# Fitting a nanobody to archaeal ribosomal protein eS17

A phenylalanine sits on a helix near the N-terminus of archaeal small ribosomal subunit protein eS17, its aromatic ring flanked by arginines. This protein was the target for a nanobody that was mutated step by step, with each candidate built from the running best and compared with it.

Target sequence: MGNIRTSFVKRLARELVETHQGVFTADFEENKKLVMEHSTVSTKHLRNKIAGYVTRIVRLEQTQQ

Starting nanobody: QVQLVESGGGLVQPRGSLRLSCAASGFTFSRYPMSWYRQAPGKEREMVSTILRNGSDTNYSDSVKGRFTISRDNAKNTVYLHMNSLKPEDTAVYYCNAVLERSIPWGQGTQVTVSS

Predicted starting complex, target first:
């Protein structure tokens, strides 16, 4: 029963992009590795969700320049 | 100097309660989402709860959901963990830190021991 609310993950991802400006990229696999290096994220599922949303945010920022 | 100081741990009976505090200094605490983590002997450190920058949203691991409450006071640079209905499996050293922030060193932690 590891059900994490999508809205929470989206909000957390936005905060992480804002606090780590220039760190995340438009490449999901790169972002997944960055999140994994901080082993403070307790499950693979949460780590992958965070990576997915930070990737989406960065891609949107690139299309809106 | 960047520092995190955990406190409020102790020895408690099962079904008891504790309130942990984590005092931050040397960085802009209010800009970071914060988490509580715990590490039991022989186990890896695991995240138990996360709170967003302004306290706007929270998340809990399944093992503590309904029993623990995370909160923060940005004016005091402090994050709290109210632990209720404690169980022997909650025995661990508890740490706080900012989510995904490598520049903030871990504190010494605070020991929580729930007798069995």
């Amino acid at each position: 029963m590891g059900n994490i609310r999508t809205s929470f993950v989206k909000r957390l991802a936005r905060e992480l992009v804002e606090t780590h400006q220039g760190v995340f990229t438009a490449d999901f696999e790169e972002n997944k590795k960055l999140v994994m290096e901080h082993s403070t994220v307790s499950t693979k599922h949460l780590r992958n969700k965070i990576a997915g949303y930070v990737t989406r945010i960065v891609r949107l920022e690139q299309t809106q320049q | 100097q960047v520092q995190l100081v955990e406190s409020g741990g102790g020895l408690v009976q099962p079904r008891g309660s504790l309130r942990l505090s984590c005092a931050a200094s040397g960085f802009t605490f209010s800009r970071y989402p914060m988490s509580w983590y715990r590490q039991a002997p022989g186990k890896e450190r695991e995240m138990v709860s996360t709170i967003l920058r302004n306290g706007s949203d929270t998340n809990y691991s399944d093992s503590v959901k309904g029993r623990f409450t995370i909160s923060r006071d940005n004016a005091k640079n402090t994050v709290y963990l109210h632990m209720n209905s404690l169980k022997p499996e909650d025995t661990a050293v508890y740490y706080c830190n900012a989510v995904l922030e490598r520049s903030i060193p871990w504190g010494q932690g605070t020991q929580v021991t729930v007798s069995s």

Every structure was computed, and every verdict on binding was predicted from a modeled interface rather than measured. Residues are numbered sequentially along each chain, not by an antibody scheme.

At the start, the nanobody's CDR2 covered that phenylalanine, F8, and reached the target's charged R5, R11, E15 and E18. CDR1 touched target L12 and T19, while CDR3 lay against target L16, H20 and the stretch around H38.

## 1. T50I and R102L

Pairing T50I in CDR2 with R102L in CDR3 left predicted binding about the same, and the starting design remained the running best. Isoleucine met target F8 as threonine had. Leucine kept the contact with target H38 but lost arginine's salt bridge to target E37, suggesting that this charge pair was dispensable or its loss was offset.

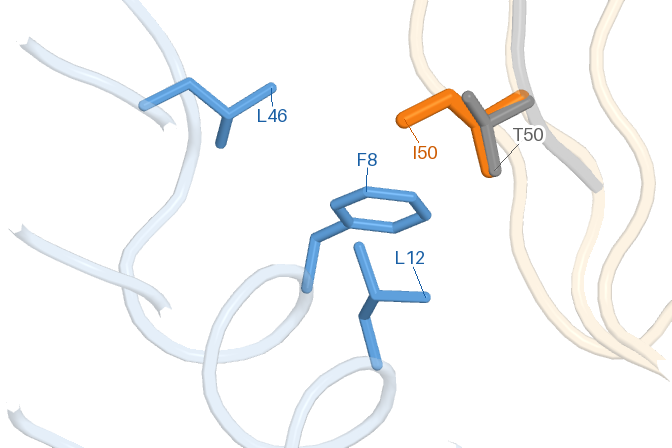
T50I beside target F8, L12 and L46, with the old side chain in gray, the new one in orange and target residues in blue. Each close-up shows one of several predicted models, with close polar atoms joined by dashes; only those that persist from model to model count as bonds in the text.

## 2. P33V and L100Q

The candidate carrying P33V in CDR1 and L100Q in CDR3 scored below the running best. Valine preserved proline's contact with target L12 and also reached E15. Leucine had nestled among target L16, V35, H38 and V41, whereas glutamine lay against L16 and T19. A polar amide probably suited this largely nonpolar patch poorly, although either mutation could have been responsible.

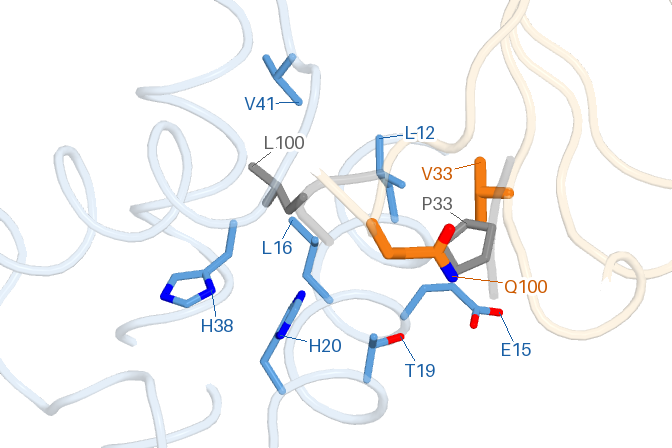
L100Q and P33V with target residues including L12, L16, H38 and V41.

## 3. T58E and L100A

Together, T58E in CDR2 and L100A were predicted to diminish binding. Position 58 held target R5 through its backbone, a hydrogen bond that glutamate retained. Alanine touched target L16 and T19 but no longer reached V35, H38 or V41. Lost hydrophobic bulk was the likelier cause, though it was not tested alone.

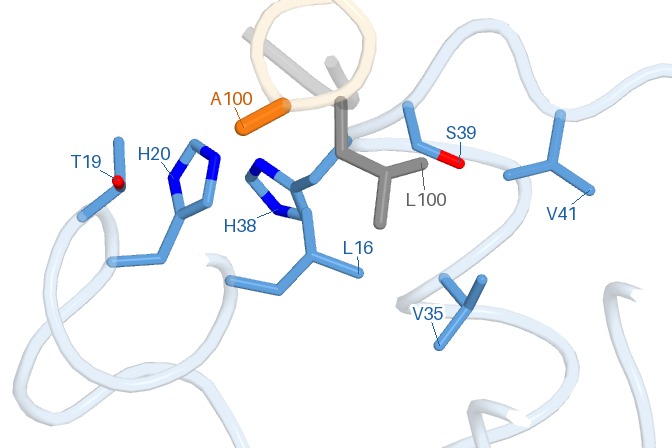
L100A with target residues including L16, T19, V35, H38 and V41.

## 4. L52K and R53K

With L52K and R53K in CDR2, predicted binding was far weaker, and the nanobody could not be placed reliably on the target. L52 had rested against target F8, R11, L12 and E15, while R53 had formed salt bridges with target E15 and E18. Lysine at 52 may have forced a positive charge into a sheltered spot beside an arginine, but no dependable structure supported that reading.

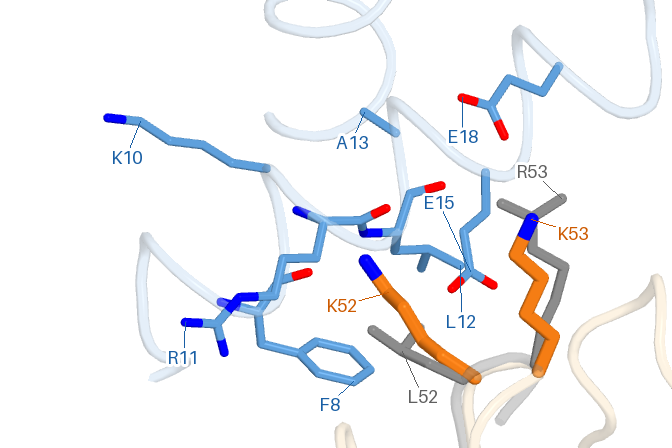
L52K and R53K overlaid on the earlier design's pose, near target F8, R11, L12, E15 and E18.

## 5. E101Q

The CDR3 mutation E101Q scored about level with the running best and was not kept. Glutamine maintained the hydrogen bond to target H20, so the negative charge appeared unnecessary. Its backbone also bonded to that of target H38, while binder L100 lost its own backbone bond to that residue.

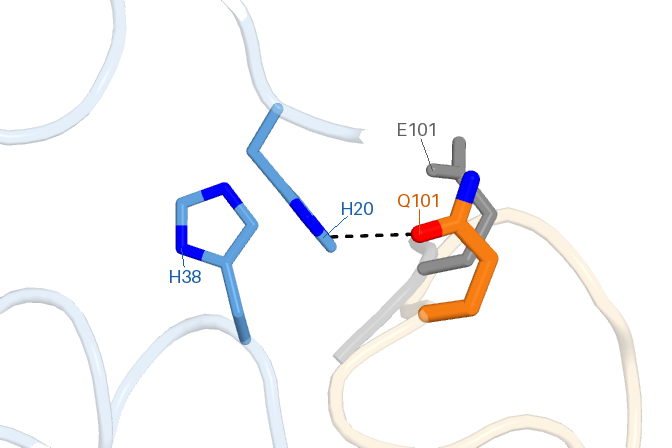
E101Q beside target H20 and H38.

## 6. D57E and L100Q

A candidate combining D57E in CDR2 with L100Q was predicted to bind far worse. Glutamate kept the salt bridges to target R5 and R11 and added hydrogen bonds to S7 and the F8 backbone. Glutamine found hydrogen bonds along the target helix but again gave up V35, H38 and V41. The new polar contacts apparently could not replace leucine's packing, although the two mutations' effects were not separated.

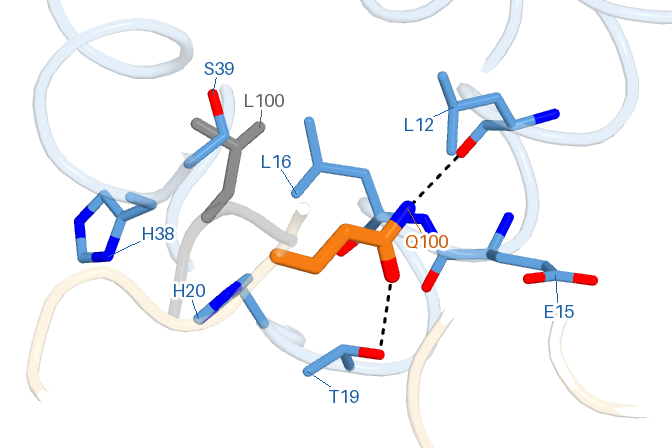
L100Q with target residues including L12, E15, L16, T19 and H38.

## 7. T58S and V99I

T58S in CDR2 and V99I in CDR3 were predicted to boost binding, and this candidate became the running best. Serine kept the backbone bond to target R5. Whereas valine had touched target L16, isoleucine lay against L12 and V41 and paired its backbone with that of target T40.

In the binder's framework, Y37 gained a hydrogen bond to target T40, and M47 reached target V41. The larger side chain at 99 plausibly seated the nanobody better against this loop, though serine may have contributed.

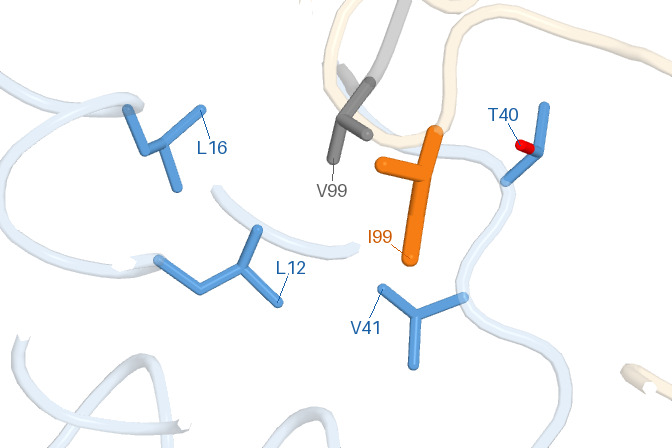
V99I among target L12, L16, T40 and V41.

## 8. D57W

The predicted effect of D57W was strongly negative, and no trustworthy model of the complex emerged. Aspartate had touched target F8 while pairing with R5 and R11. Tryptophan removed the charge and introduced a bulky ring, either of which could have disrupted the fit beside those arginines.

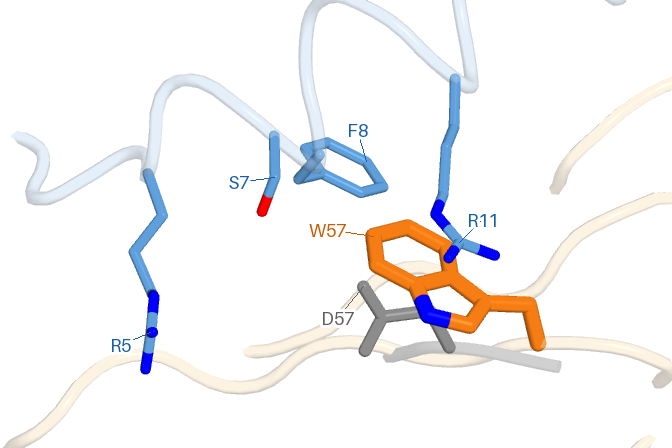
D57W with target R5, S7, F8 and R11.

## 9. R53L and R102M

Replacing two arginines through R53L and R102M gave a candidate that scored far below the running best. Leucine still touched target E15 but could not form the salt bridge to E18. Methionine stayed against target H38, yet lost R102's hydrogen bonds to the M36 and H38 backbones and its contact with S39. Since leucine at 102 had been tolerated earlier, suspicion fell on position 53, although R102 had acquired new contacts in the meantime.

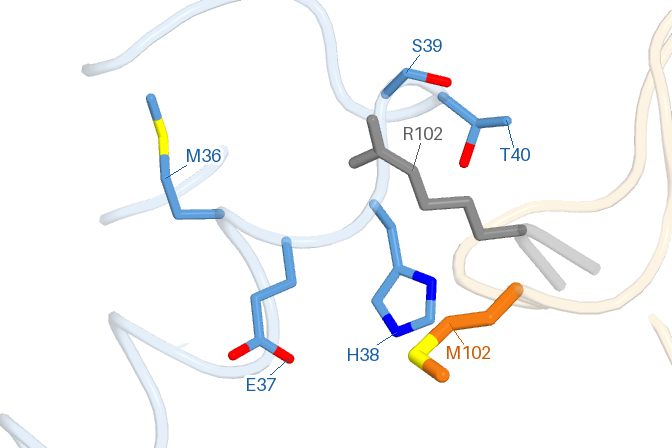
R102M along the target segment from M36 to T40.

## 10. R53E and N97Q

Predicted binding was far weaker with R53E and the CDR3 mutation N97Q, and the binding geometry became uncertain. N97 had only grazed target T40, whereas R53 had paired with target E18 and leaned on E15. Repulsion from those glutamates was a reasonable explanation, though an effect of N97Q could not be excluded.

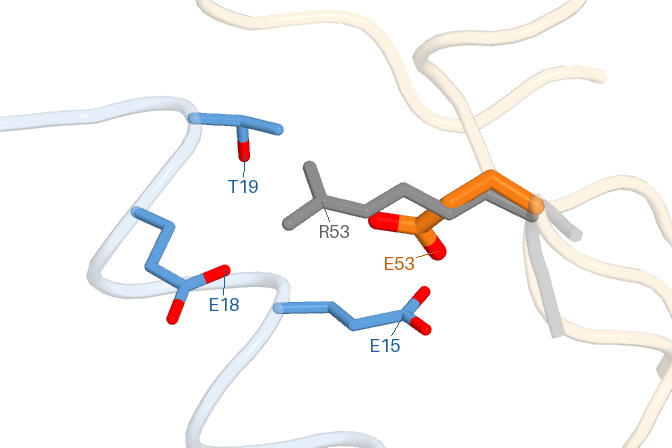
R53E superimposed on the earlier design's pose, beside target E15, E18 and T19.

## 11. T50S

On its own, T50S was predicted to diminish binding. Both side chains touched target F8, so the contacts did not explain the difference. Serine lacks threonine's methyl group and may simply have covered less of the aromatic ring.

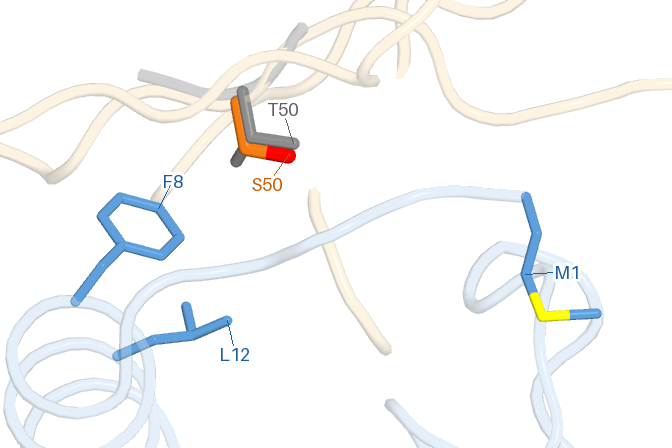
T50S near target M1, F8 and L12.

## 12. R31Q and T50V

The candidate with R31Q in CDR1 and T50V scored above the running best and replaced it. Position 31 remained at the fringe, hardly reaching target T19. Valine kept the contact with target F8 while exchanging threonine's hydroxyl for a methyl group, plausibly a better neighbor for the ring. Elsewhere, binder N97 gained a hydrogen bond to target T40, and R102 bonded to the backbones of target E37 and S39. Neither mutation could be credited alone.

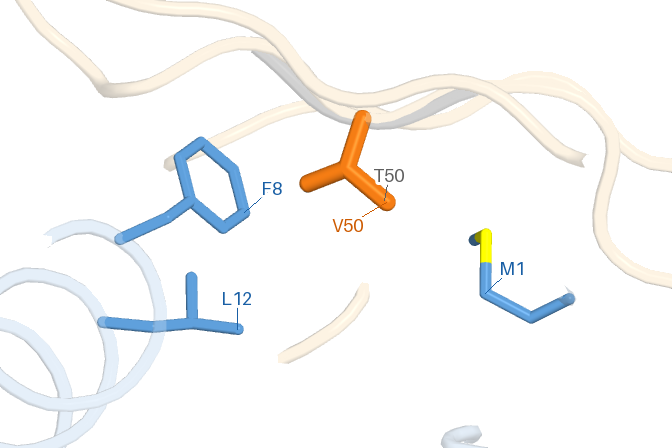
T50V near target M1, F8 and L12.

## 13. V50I and A98I

Combining V50I with A98I in CDR3 had a large negative predicted effect. I50 still met target F8, and I98 made a backbone hydrogen bond to target T40, which alanine had scarcely touched. However, binder N97 lost its bond to T40, I99 lost target V41, and L100 lost target L12. Isoleucine at 50 had been tolerated in the first candidate, so added bulk at 98 seemed the likelier disturbance.

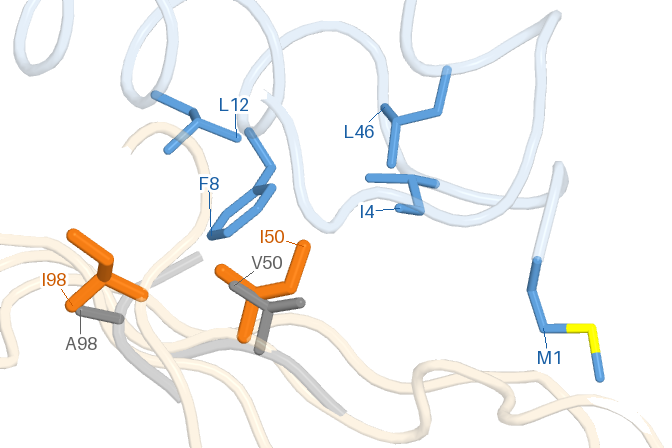
V50I and A98I with target M1, I4, F8, L12 and L46.

## 14. P33S

Predicted binding was stronger with P33S in CDR1, which was carried into the running best. Proline had rested on target L12, whereas serine hydrogen-bonded to target E15 through both side chain and backbone. Proline has neither a hydroxyl nor a backbone NH, so these new donors probably explained the gain.

Binder R53 gave up its backbone bond to E15, and S58 its bond to target R5. Meanwhile, framework M47 and Y60 gained backbone bonds to target S42 and G2, respectively.

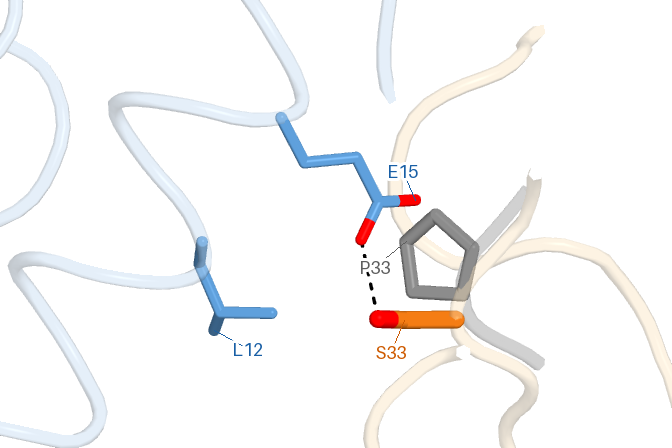
P33S beside target L12 and E15.

## 15. S33N

The S33N candidate was predicted to bind far worse. Asparagine still hydrogen-bonded to target E15 through its side chain, but the backbone bond disappeared. Binder L52 lost contact with target L12, and R53 came close to the like-charged target R11. The longer side chain may have upset a spacing that serine satisfied, with consequences for neighboring CDR2.

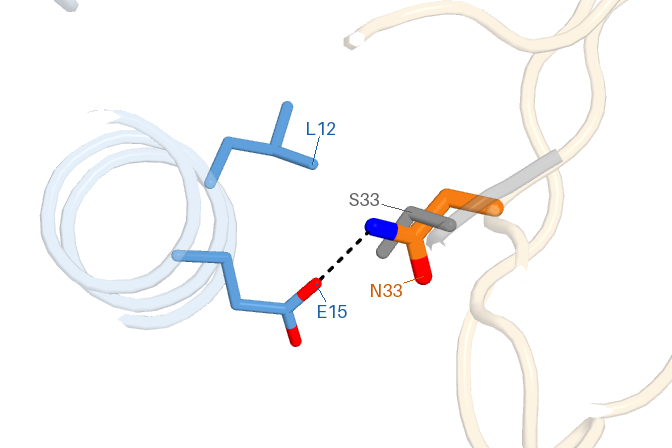
S33N beside target L12 and E15.

## 16. S56D

S56D in CDR2 had an essentially neutral predicted effect and was not retained. Serine had only brushed target R11, whereas aspartate formed a salt bridge with it, and binder N54 added a hydrogen bond to the same arginine. The cost of stripping water from the charged groups may have canceled their attraction.

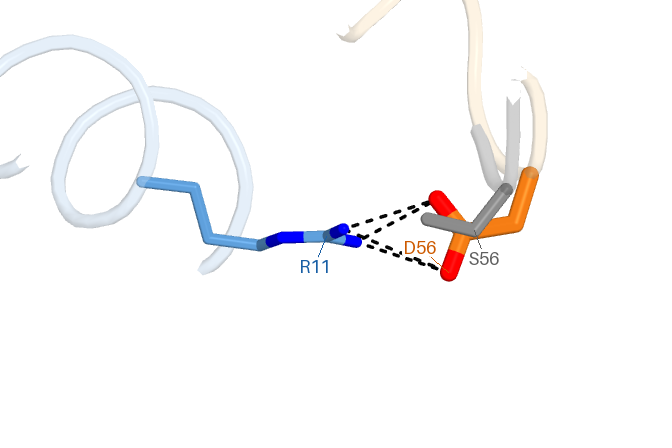
S56D beside target R11.

## 17. D57E and I99L

With D57E and I99L, predicted binding was about unchanged, and the running best stood. Leucine reproduced isoleucine's contacts with target L12 and V41 and its backbone bonds to T40. Glutamate stayed against target F8 but lost the salt bridge to R5, while binder N59 gained a hydrogen bond to the backbone of target G2. That particular salt bridge therefore did not appear essential.

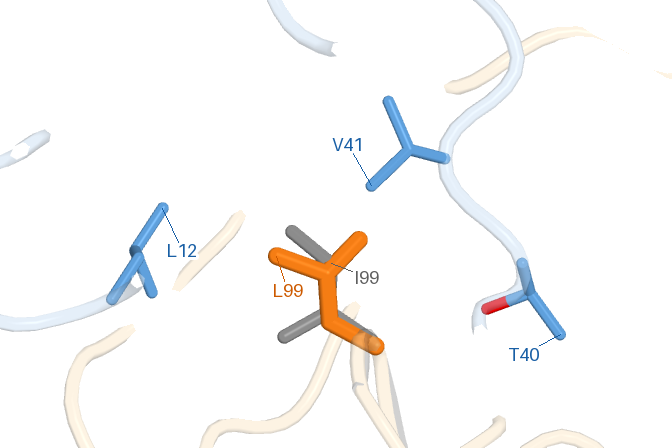
I99L among target L12, T40 and V41.

## The final design

The best design overall was candidate 14, which carried R31Q, P33S, T50V, T58S and V99I. It was predicted to bind far better than the starting nanobody, and its interface was modeled with confidence.

Final sequence: QVQLVESGGGLVQPRGSLRLSCAASGFTFSQYSMSWYRQAPGKEREMVSVILRNGSDSNYSDSVKGRFTISRDNAKNTVYLHMNSLKPEDTAVYYCNAILERSIPWGQGTQVTVSS

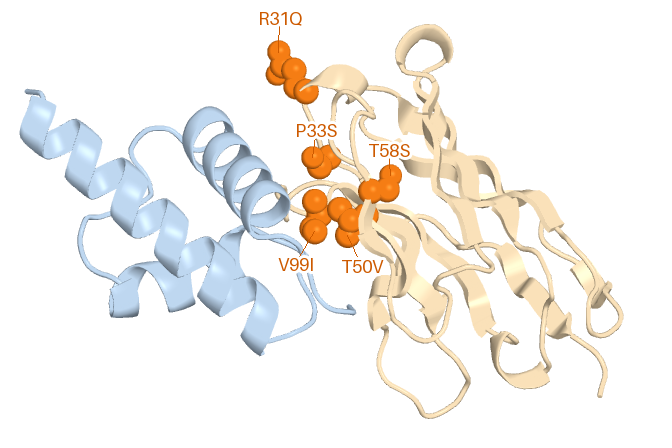
The final complex, with the target in pale blue, the binder in pale orange and side chains that differ from the start as orange spheres.

## What this target wants from a binder

The predictions favored a hydrophobic center, with binder V50 and L52 against target F8, and I99 and L100 covering target L12, L16 and V41. Valine at 50 was part of an improved candidate, while serine fell short of threonine. Either isoleucine or leucine appeared to suit 99, and every candidate that replaced L100 scored lower, though each also carried a second mutation.

Around that center, the predictions favored well-placed polar groups: a small hydrogen-bond donor at 33 for target E15, arginine at 53 for target E18, and an acidic residue at 57 near target R5. The backbone at 98 and 99, helped by framework Y37 and W106, held target T40, while either glutamate or glutamine at 101 served target H20.

The clearest changes to avoid were tryptophan at 57 and asparagine at 33. Paired mutations also argued against lysine at 52, loss of the positive charge at 53, bulk at 98, and a small or polar residue at 100. Extra polar contacts alone did not ensure stronger predicted binding, which seemed to depend on fitting them around an intact hydrophobic center.